Minibinder mutations against a DUF4376 domain-containing protein

A phenylalanine on a strand marked this site on the DUF4376 domain-containing protein from Rhodospirillales. Around it lay a proline, loops rich in small residues and a helix bearing basic side chains. The binder was a helical protein of 64 residues.

Target sequence: MPTITKIAKLTSPLRQIRFEAERRITKGIFVNGSPFRCDEVSSQRVGEIVQAFADELIDEDGVRFATAAGVLMTLTSEAQARLIFDAMRHYRQACLAVSAQLQTDPPTVISDDAHWPVPESVTV

Starting binder: QKIDASKYKTLQERAAVLQKAYISMSSEEFDRSIALNKKKQAGKSFTEDEAFAATIEAVNEVLQ

Predicted starting complex, target first:
Amino acid sequence: MPTITKIAKLTSPLRQIRFEAERRITKGIFVNGSPFRCDEVSSQRVGEIVQAFADELIDEDGVRFATAAGVLMTLTSEAQARLIFDAMRHYRQACLAVSAQLQTDPPTVISDDAHWPVPESVTV
Amino acid sequence: QKIDASKYKTLQERAAVLQKAYISMSSEEFDRSIALNKKKQAGKSFTEDEAFAATIEAVNEVLQ
């Protein structure tokens, strides 16, 4: 009766697909050529910047923020912040959609770039 | 091959060379590049030109 225990120890392809999506979301998009994470925390922080611009809480000196590589940049308008925010959301949503689709019929090579969205590139 | 930071002056040129470099990296190289760049820039106030140069240094150290 050990067969069920052996099966339960196998890494499920569904878990592998979800892990691959999260890996790609965490690696993120490119902002001014530098990688920018699209995880939930990063998305929330950029969304807060967009809201702060919309509420006129940011003066003409703007706000500084950092990419995943630690590159500092300055946003001086709601439009710049929204451009980044929208690209982050689009990429995250695209990765999650591919994850859902692949989970219905898992491919042999889950990490093949051909399955997954190309990271967006934003210049501000 | 080492990237010469002084050859890239505009935002578009800098963004393109950096994106090309990061895309070419293995996962291990990518993580090392991020960590090195954070160290180079930690606790410092850099101009955009200085930050780009430091970023290129980190990329070059990883891709050697």
């Amino acid at each position: 009766m050990p067969t069920i225990t052996k099966i339960a120890k196998l890494t499920s392809p569904l878990r592998q697909i979800r892990f691959e999506a999260e890996r790609r979301i965490t690696k993120g998009i490119f902002v001014n050529g530098s990688p920018f994470r699209c995880d939930e925390v990063s998305s929330q922080r950029v969304g807060e910047i967009v809201q702060a611009f919309a509420d006129e809480l940011i003066d003409e000196d703007g706000v500084r923020f950092a990419t995943a590589a630690g590159v500092l940049m300055t946003l001086t308008s709601e439009a710049q912040a929204r451009l980044i925010f929208d690209a982050m959301r689009h990429y995250r949503q695209a990765c999650l959609a591919v994850s859902a689709q692949l989970q219905t019929d898992p491919p042999t090579v889950i990490s093949d770039d051909a399955h997954w969205p190309v990271p967006e590139s934003v210049t501000v | 091959q080492k990237i010469d930071a002084s050859k890239y002056k505009t935002l578009q040129e800098r963004a393109a060379v950096l994106q090309k470099a990061y895309i070419s990296m293995s996962s291990e190289e990518f993580d090392r590049s991020i960590a090195l760049n954070k160290k180079k820039q930690a606790g410092k106030s850099f101009t955009e030109d200085e930050a780009f140069a430091a970023t290129i240094e980190a990329v070059n150290e990883v891709l050697q």

All structures, and all verdicts on whether a mutation helped binding, came from computation rather than measurement. Every mutation was made in the binder, on the best design so far, called the incumbent.

Design 1. A15->N, Q19->V and Y22->W changed the first helix. A15 had rested against target N32, Q19 had touched target F30 and hydrogen-bonded to S121, and Y22 had met target F30 and P35. The design ranked worse, with no reliable placement on the target. Crowding or the loss of a polar side chain might have been responsible, but the mutations could not be separated.

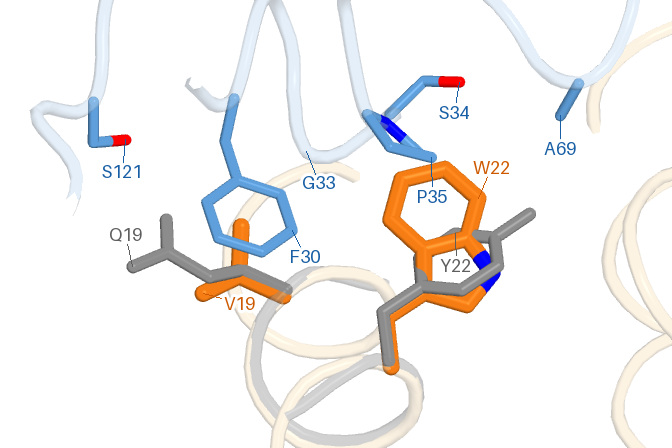
Y22->W and Q19->V overlaid on the earlier pose near target F30, P35 and S121, with old side chains gray, new ones orange and target residues blue. These views use one predicted model apiece and draw its polar contacts as dashes; the text follows the consensus of the predictions, so the two can differ.

Design 2. I23->N replaced a first-helix side chain lying against target F30. Predicted binding was essentially unchanged, and the starting binder remained the incumbent. Asparagine kept the contact, suggesting that it did not require a hydrophobic residue, and the backbone of binder F46 gained a hydrogen bond to target R64.

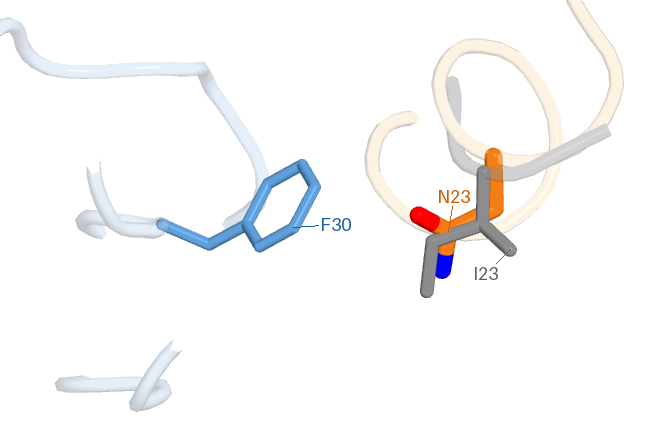
I23->N beside target F30.

Design 3. Y22->F and I23->R altered two neighbors of target F30, while K38->R changed a second-helix lysine touching target A69, near the like-charged target R37. The design ranked about level and was not kept. F22 added contacts with target S34 and A69, R23 still met target F30, and binder E48 and A51 reached target L72. R38 lost A69 and remained near the positive charge, so gains and losses may have cancelled.

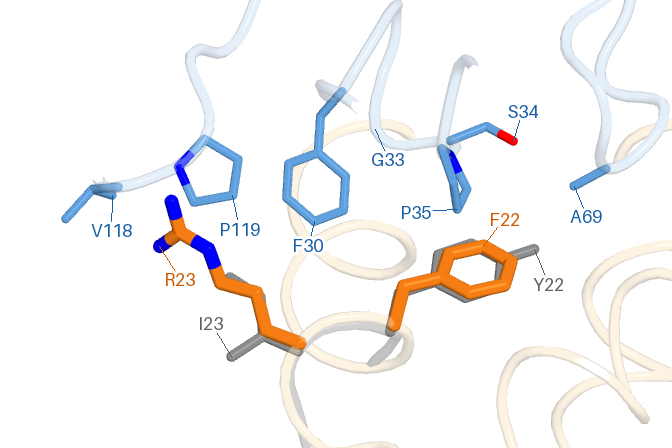
Y22->F and I23->R with target F30, S34, P35 and A69.

Design 4. Y22->L, F30->I and F46->W exchanged three aromatics. Y22 had lain against target F30 and P35, the binder's own F30 against target K27 and P35, and loop residue F46 had no lasting partner. Predicted binding was weaker, and the pose became uncertain. Removing both rings around the proline was a plausible cause, since aromatic faces suit proline well.

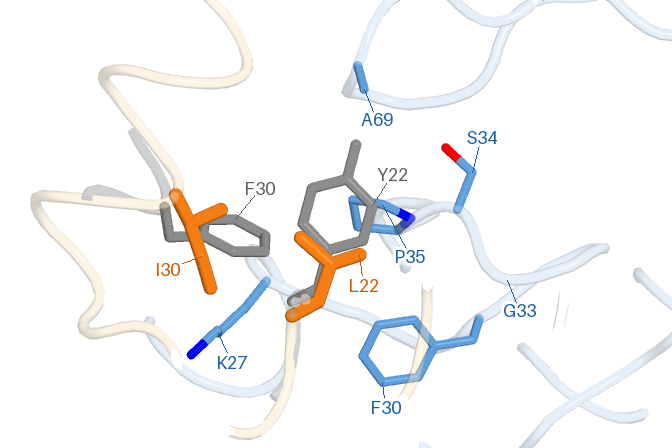
Y22->L and F30->I overlaid on the earlier pose near target K27, F30 and P35.

Design 5. L18->Y changed the first-helix leucine covering target G33, together with K38->R beside target A69 and F46->Y in the loop. This design ranked worse, and no dependable complex emerged. R38 had been tolerated in design 3, so suspicion fell on the tyrosines, one of which may have fitted poorly against the glycine.

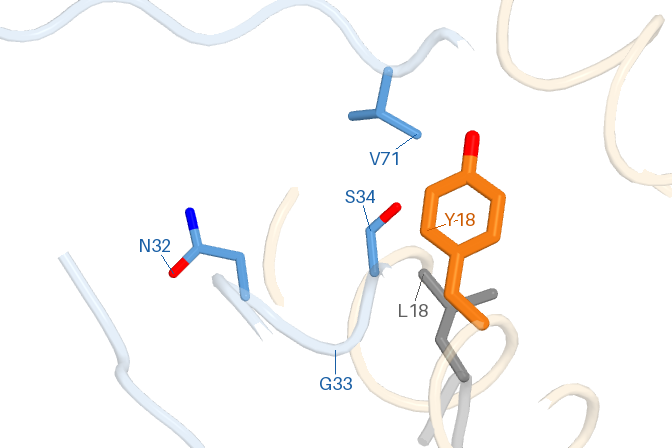
L18->Y near target N32, G33 and S34.

Design 6. L18->K, Q19->L and F46->Y replaced the contact with target G33, the hydrogen-bond partner of target S121 and the loop phenylalanine. Predicted binding was reduced, leaving the binder without a settled position. Burying a charge at 18 or losing the bond at 19 could have been costly, though neither was tested alone.

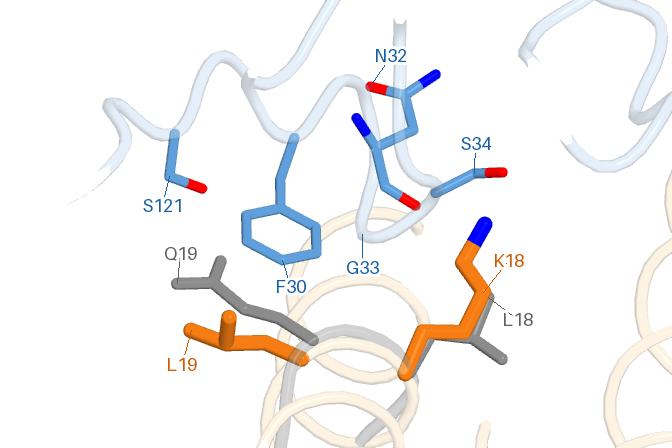
Q19->L and L18->K overlaid on the earlier pose near target F30, G33 and S121.

Design 7. Q41->R lengthened a second-helix residue that had only grazed target G70 and V71. The design ranked worse and could not be placed with confidence. Such slight contacts did not explain the loss, although a long, charged side chain may have suited that nonpolar patch poorly.

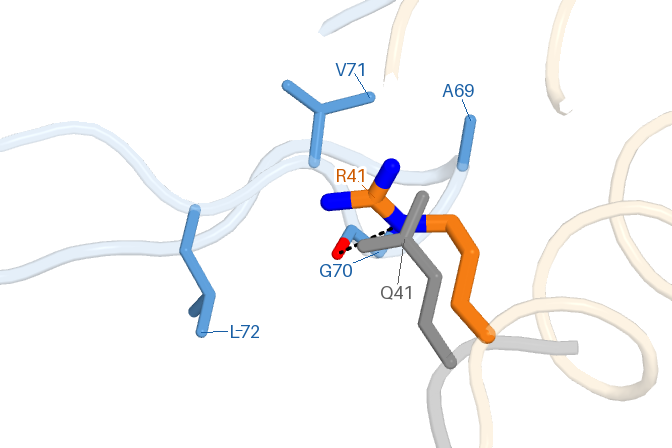
Q41->R near target G70, V71 and L72.

Design 8. T55->L changed a third-helix threonine that just brushed target V71. The modelled interface improved, and this design became the incumbent. Leucine settled against the valine, probably because its longer nonpolar side chain closed the gap.

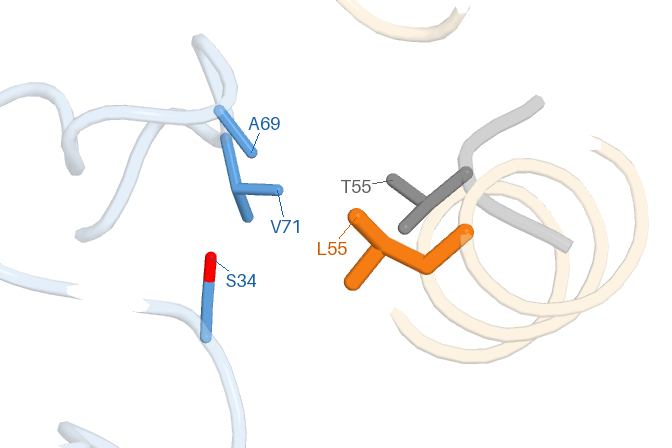
T55->L with target S34, A69 and V71.

Design 9. I23->N, at the contact with target F30, was tried again with L55 present. This time predicted binding was weaker. Asparagine still touched the ring, so the contacts did not account for the difference from design 2.

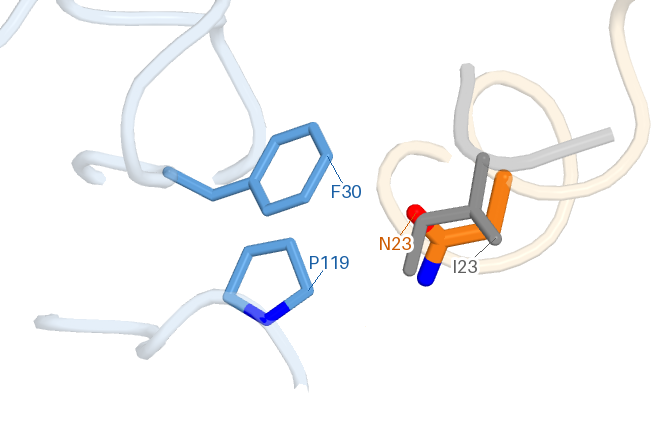
I23->N with target F30 and P119.

Design 10. Q19->E put a charge on the glutamine that, in the incumbent, touched target F30 and hydrogen-bonded to S121 and the P119 backbone. Predicted binding was much stronger, and E19 was carried forward. It kept target F30 and S121, added G33 and gave up P119, while binder I34 lost target A68. A carboxylate may have accepted a better hydrogen bond from the serine than the amide had.

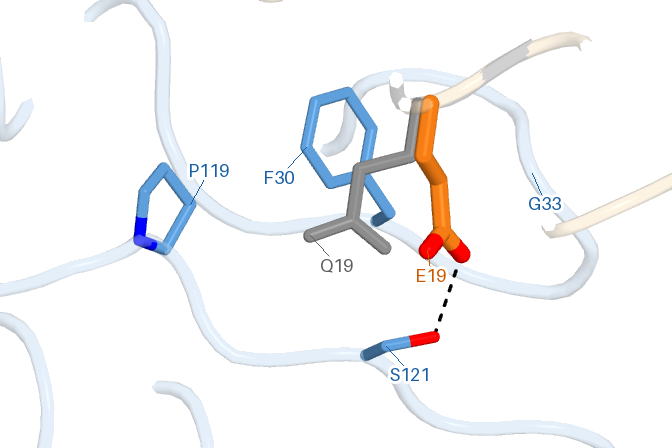
Q19->E among target F30, G33, P119 and S121.

Design 11. L11->E, L18->I and L55->R replaced three leucines: L11 in the first helix against target N32 and T123, L18 against target G33, and L55 against target V71. The design ranked far worse, with no trustworthy pose. Placing charges at two former leucine contacts was a likely burden, but the branching of isoleucine could also have contributed.

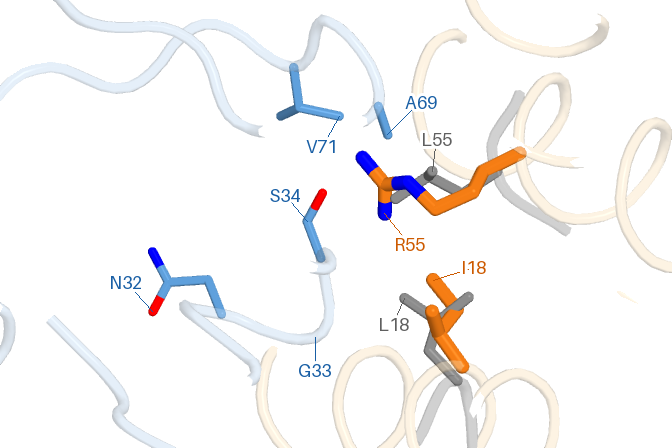
L55->R and L18->I near target G33, S34 and V71.

Design 12. I34->V shortened a second-helix residue in contact with target P35 and A69. The modelled interface deteriorated. Valine lost the proline and only skimmed target A68 and A69, apparently too short to fill the space in this setting.

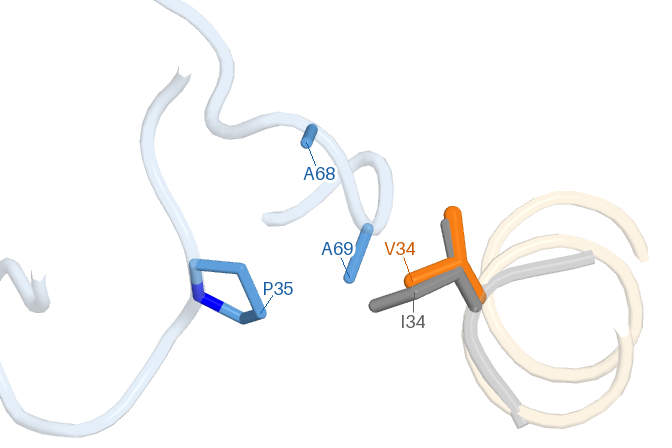
I34->V with target P35, A68 and A69.

Design 13. I23->N, at target F30, and I34->V, at target P35 and A69, were combined with K40->R, a second-helix position without a regular partner. Predicted binding was improved, and all three entered the incumbent. N23 kept its contact, V34 now lay against target P35, A68 and A69, and binder K38 reached target G70, although E19 lost target G33. R40 stayed clear of the target. Since neither N23 nor V34 had helped alone, a small shift in seating may have mattered, and no single mutation could be credited.

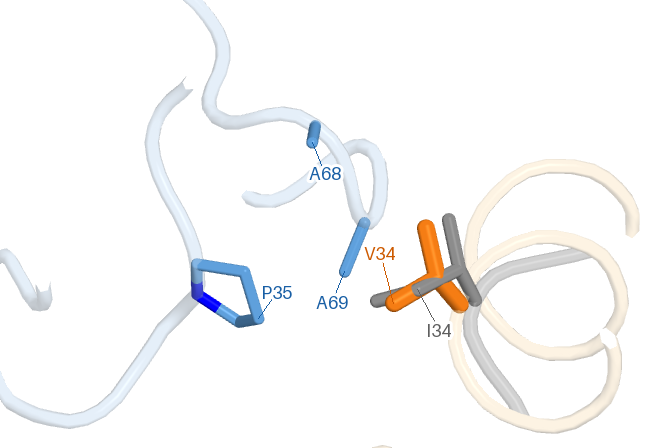
I34->V, in the combined design, with target P35, A68 and A69.

Design 14. L11->F enlarged the side chain lying against target N32 and T123. Predicted binding was sharply reduced, and the model no longer found a convincing pose. The rigid ring was probably a poor fit where leucine had sat.

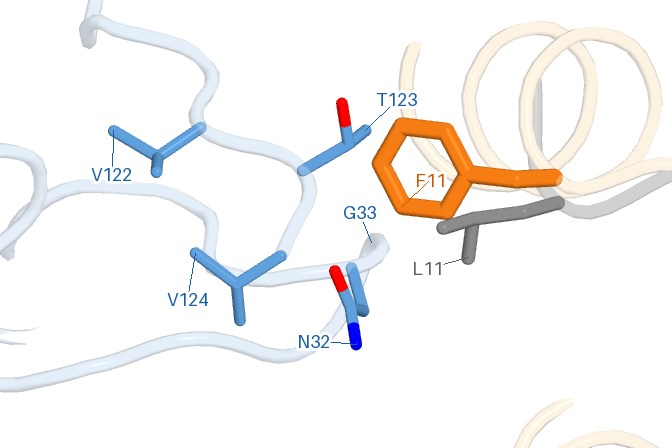
L11->F overlaid on the earlier pose near target N32, T123 and V124.

Design 15. N37->D changed a second-helix residue hydrogen-bonded to the target A69 backbone. With it came L55->T, reversing the earlier mutation at target V71, and I56->V, a third-helix position away from the target. The design ranked better and took over as incumbent. D37 touched target A69 without the hydrogen bond, T55 only brushed V71, and V56 made no persistent contact. Binder Q41 closed onto target G70 and V71 and E19 regained G33, while V34 lost P35 and K38 lost G70. Q41 may have compensated for the leucine, but the responsible mutation was not isolated.

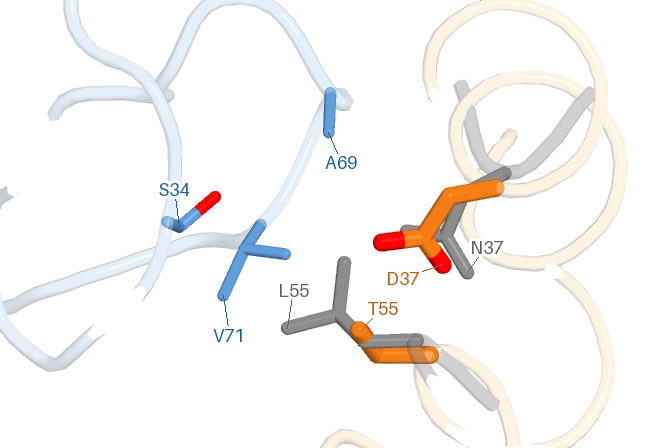
N37->D and L55->T with target S34, A69 and V71.

Design 16. K38->Y replaced a lysine that touched target A69 and shared a backbone-to-backbone hydrogen bond with it. Predicted binding held about steady, so the incumbent stayed. Tyrosine kept both interactions and added target G70, but binder Q41 lost G70 and V71, suggesting an even trade.

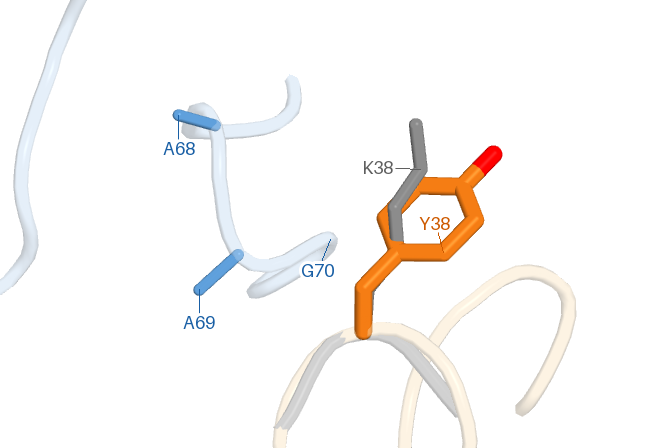
K38->Y with target A68, A69 and G70.

Design 17. A15->E changed the small first-helix residue facing target N32. The modelled interface deteriorated severely, leaving no credible binding position. Together with design 1, which carried asparagine here, this suggested little room for a larger, polar side chain.

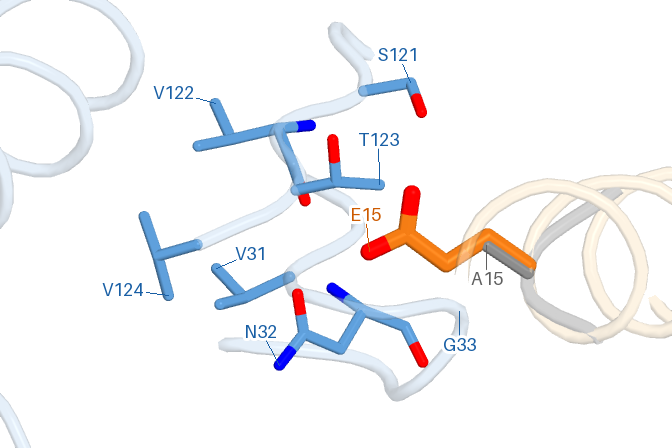
A15->E overlaid on the earlier pose near target N32, S121 and T123.

Design 18. S27->F replaced a second-helix serine hydrogen-bonded to target R23. The design ranked about the same and was not adopted. The ring lay along target R23, R24 and K27, and that packing presumably offset the lost bond.

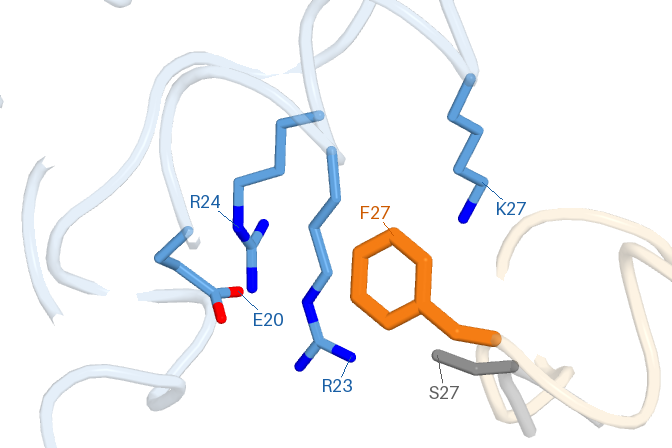
S27->F with target R23, R24 and K27.

Design 15 was the best overall. It carried Q19->E, I23->N, I34->V, N37->D, K40->R and I56->V, ranked far better than the start, and had a confidently predicted interface.

Final binder: QKIDASKYKTLQERAAVLEKAYNSMSSEEFDRSVALDKKRQAGKSFTEDEAFAATVEAVNEVLQ

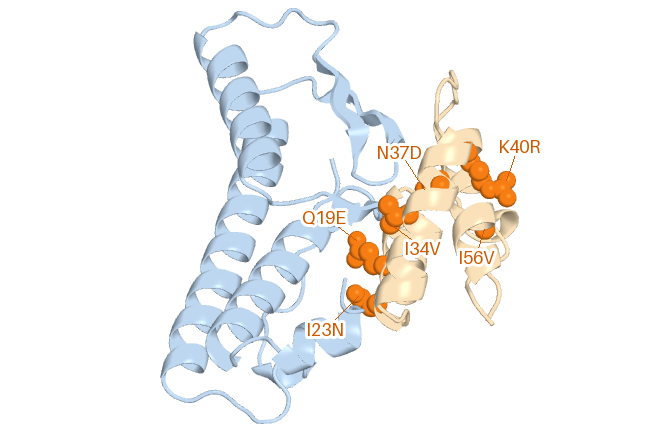
The final complex, with the target pale blue, the binder pale orange and the side chains that differ from the start as orange spheres.

The predictions favored a close-fitting first helix, with leucine at 11 against target N32 and T123, alanine at 15 against N32, and leucine at 18 over G33. Glutamate at 19, touching target F30 and hydrogen-bonded to S121, gave the largest predicted gain from one mutation. Aromatics at binder positions 22 and 30 flanked target P35, although the evidence for them, as for L18, came from combined mutations.

On the second helix, the predictions favored V34, D37, K38 and Q41 along the target's A68 to V71 stretch. Positions 27 and 38 accepted aromatics without predicted gain, while the preferred side chains at 23, 34 and 55 depended on the rest of the binder. The clearest things to avoid were phenylalanine at 11, glutamate at 15 and arginine at 41, each of which alone cost the binder its predicted pose.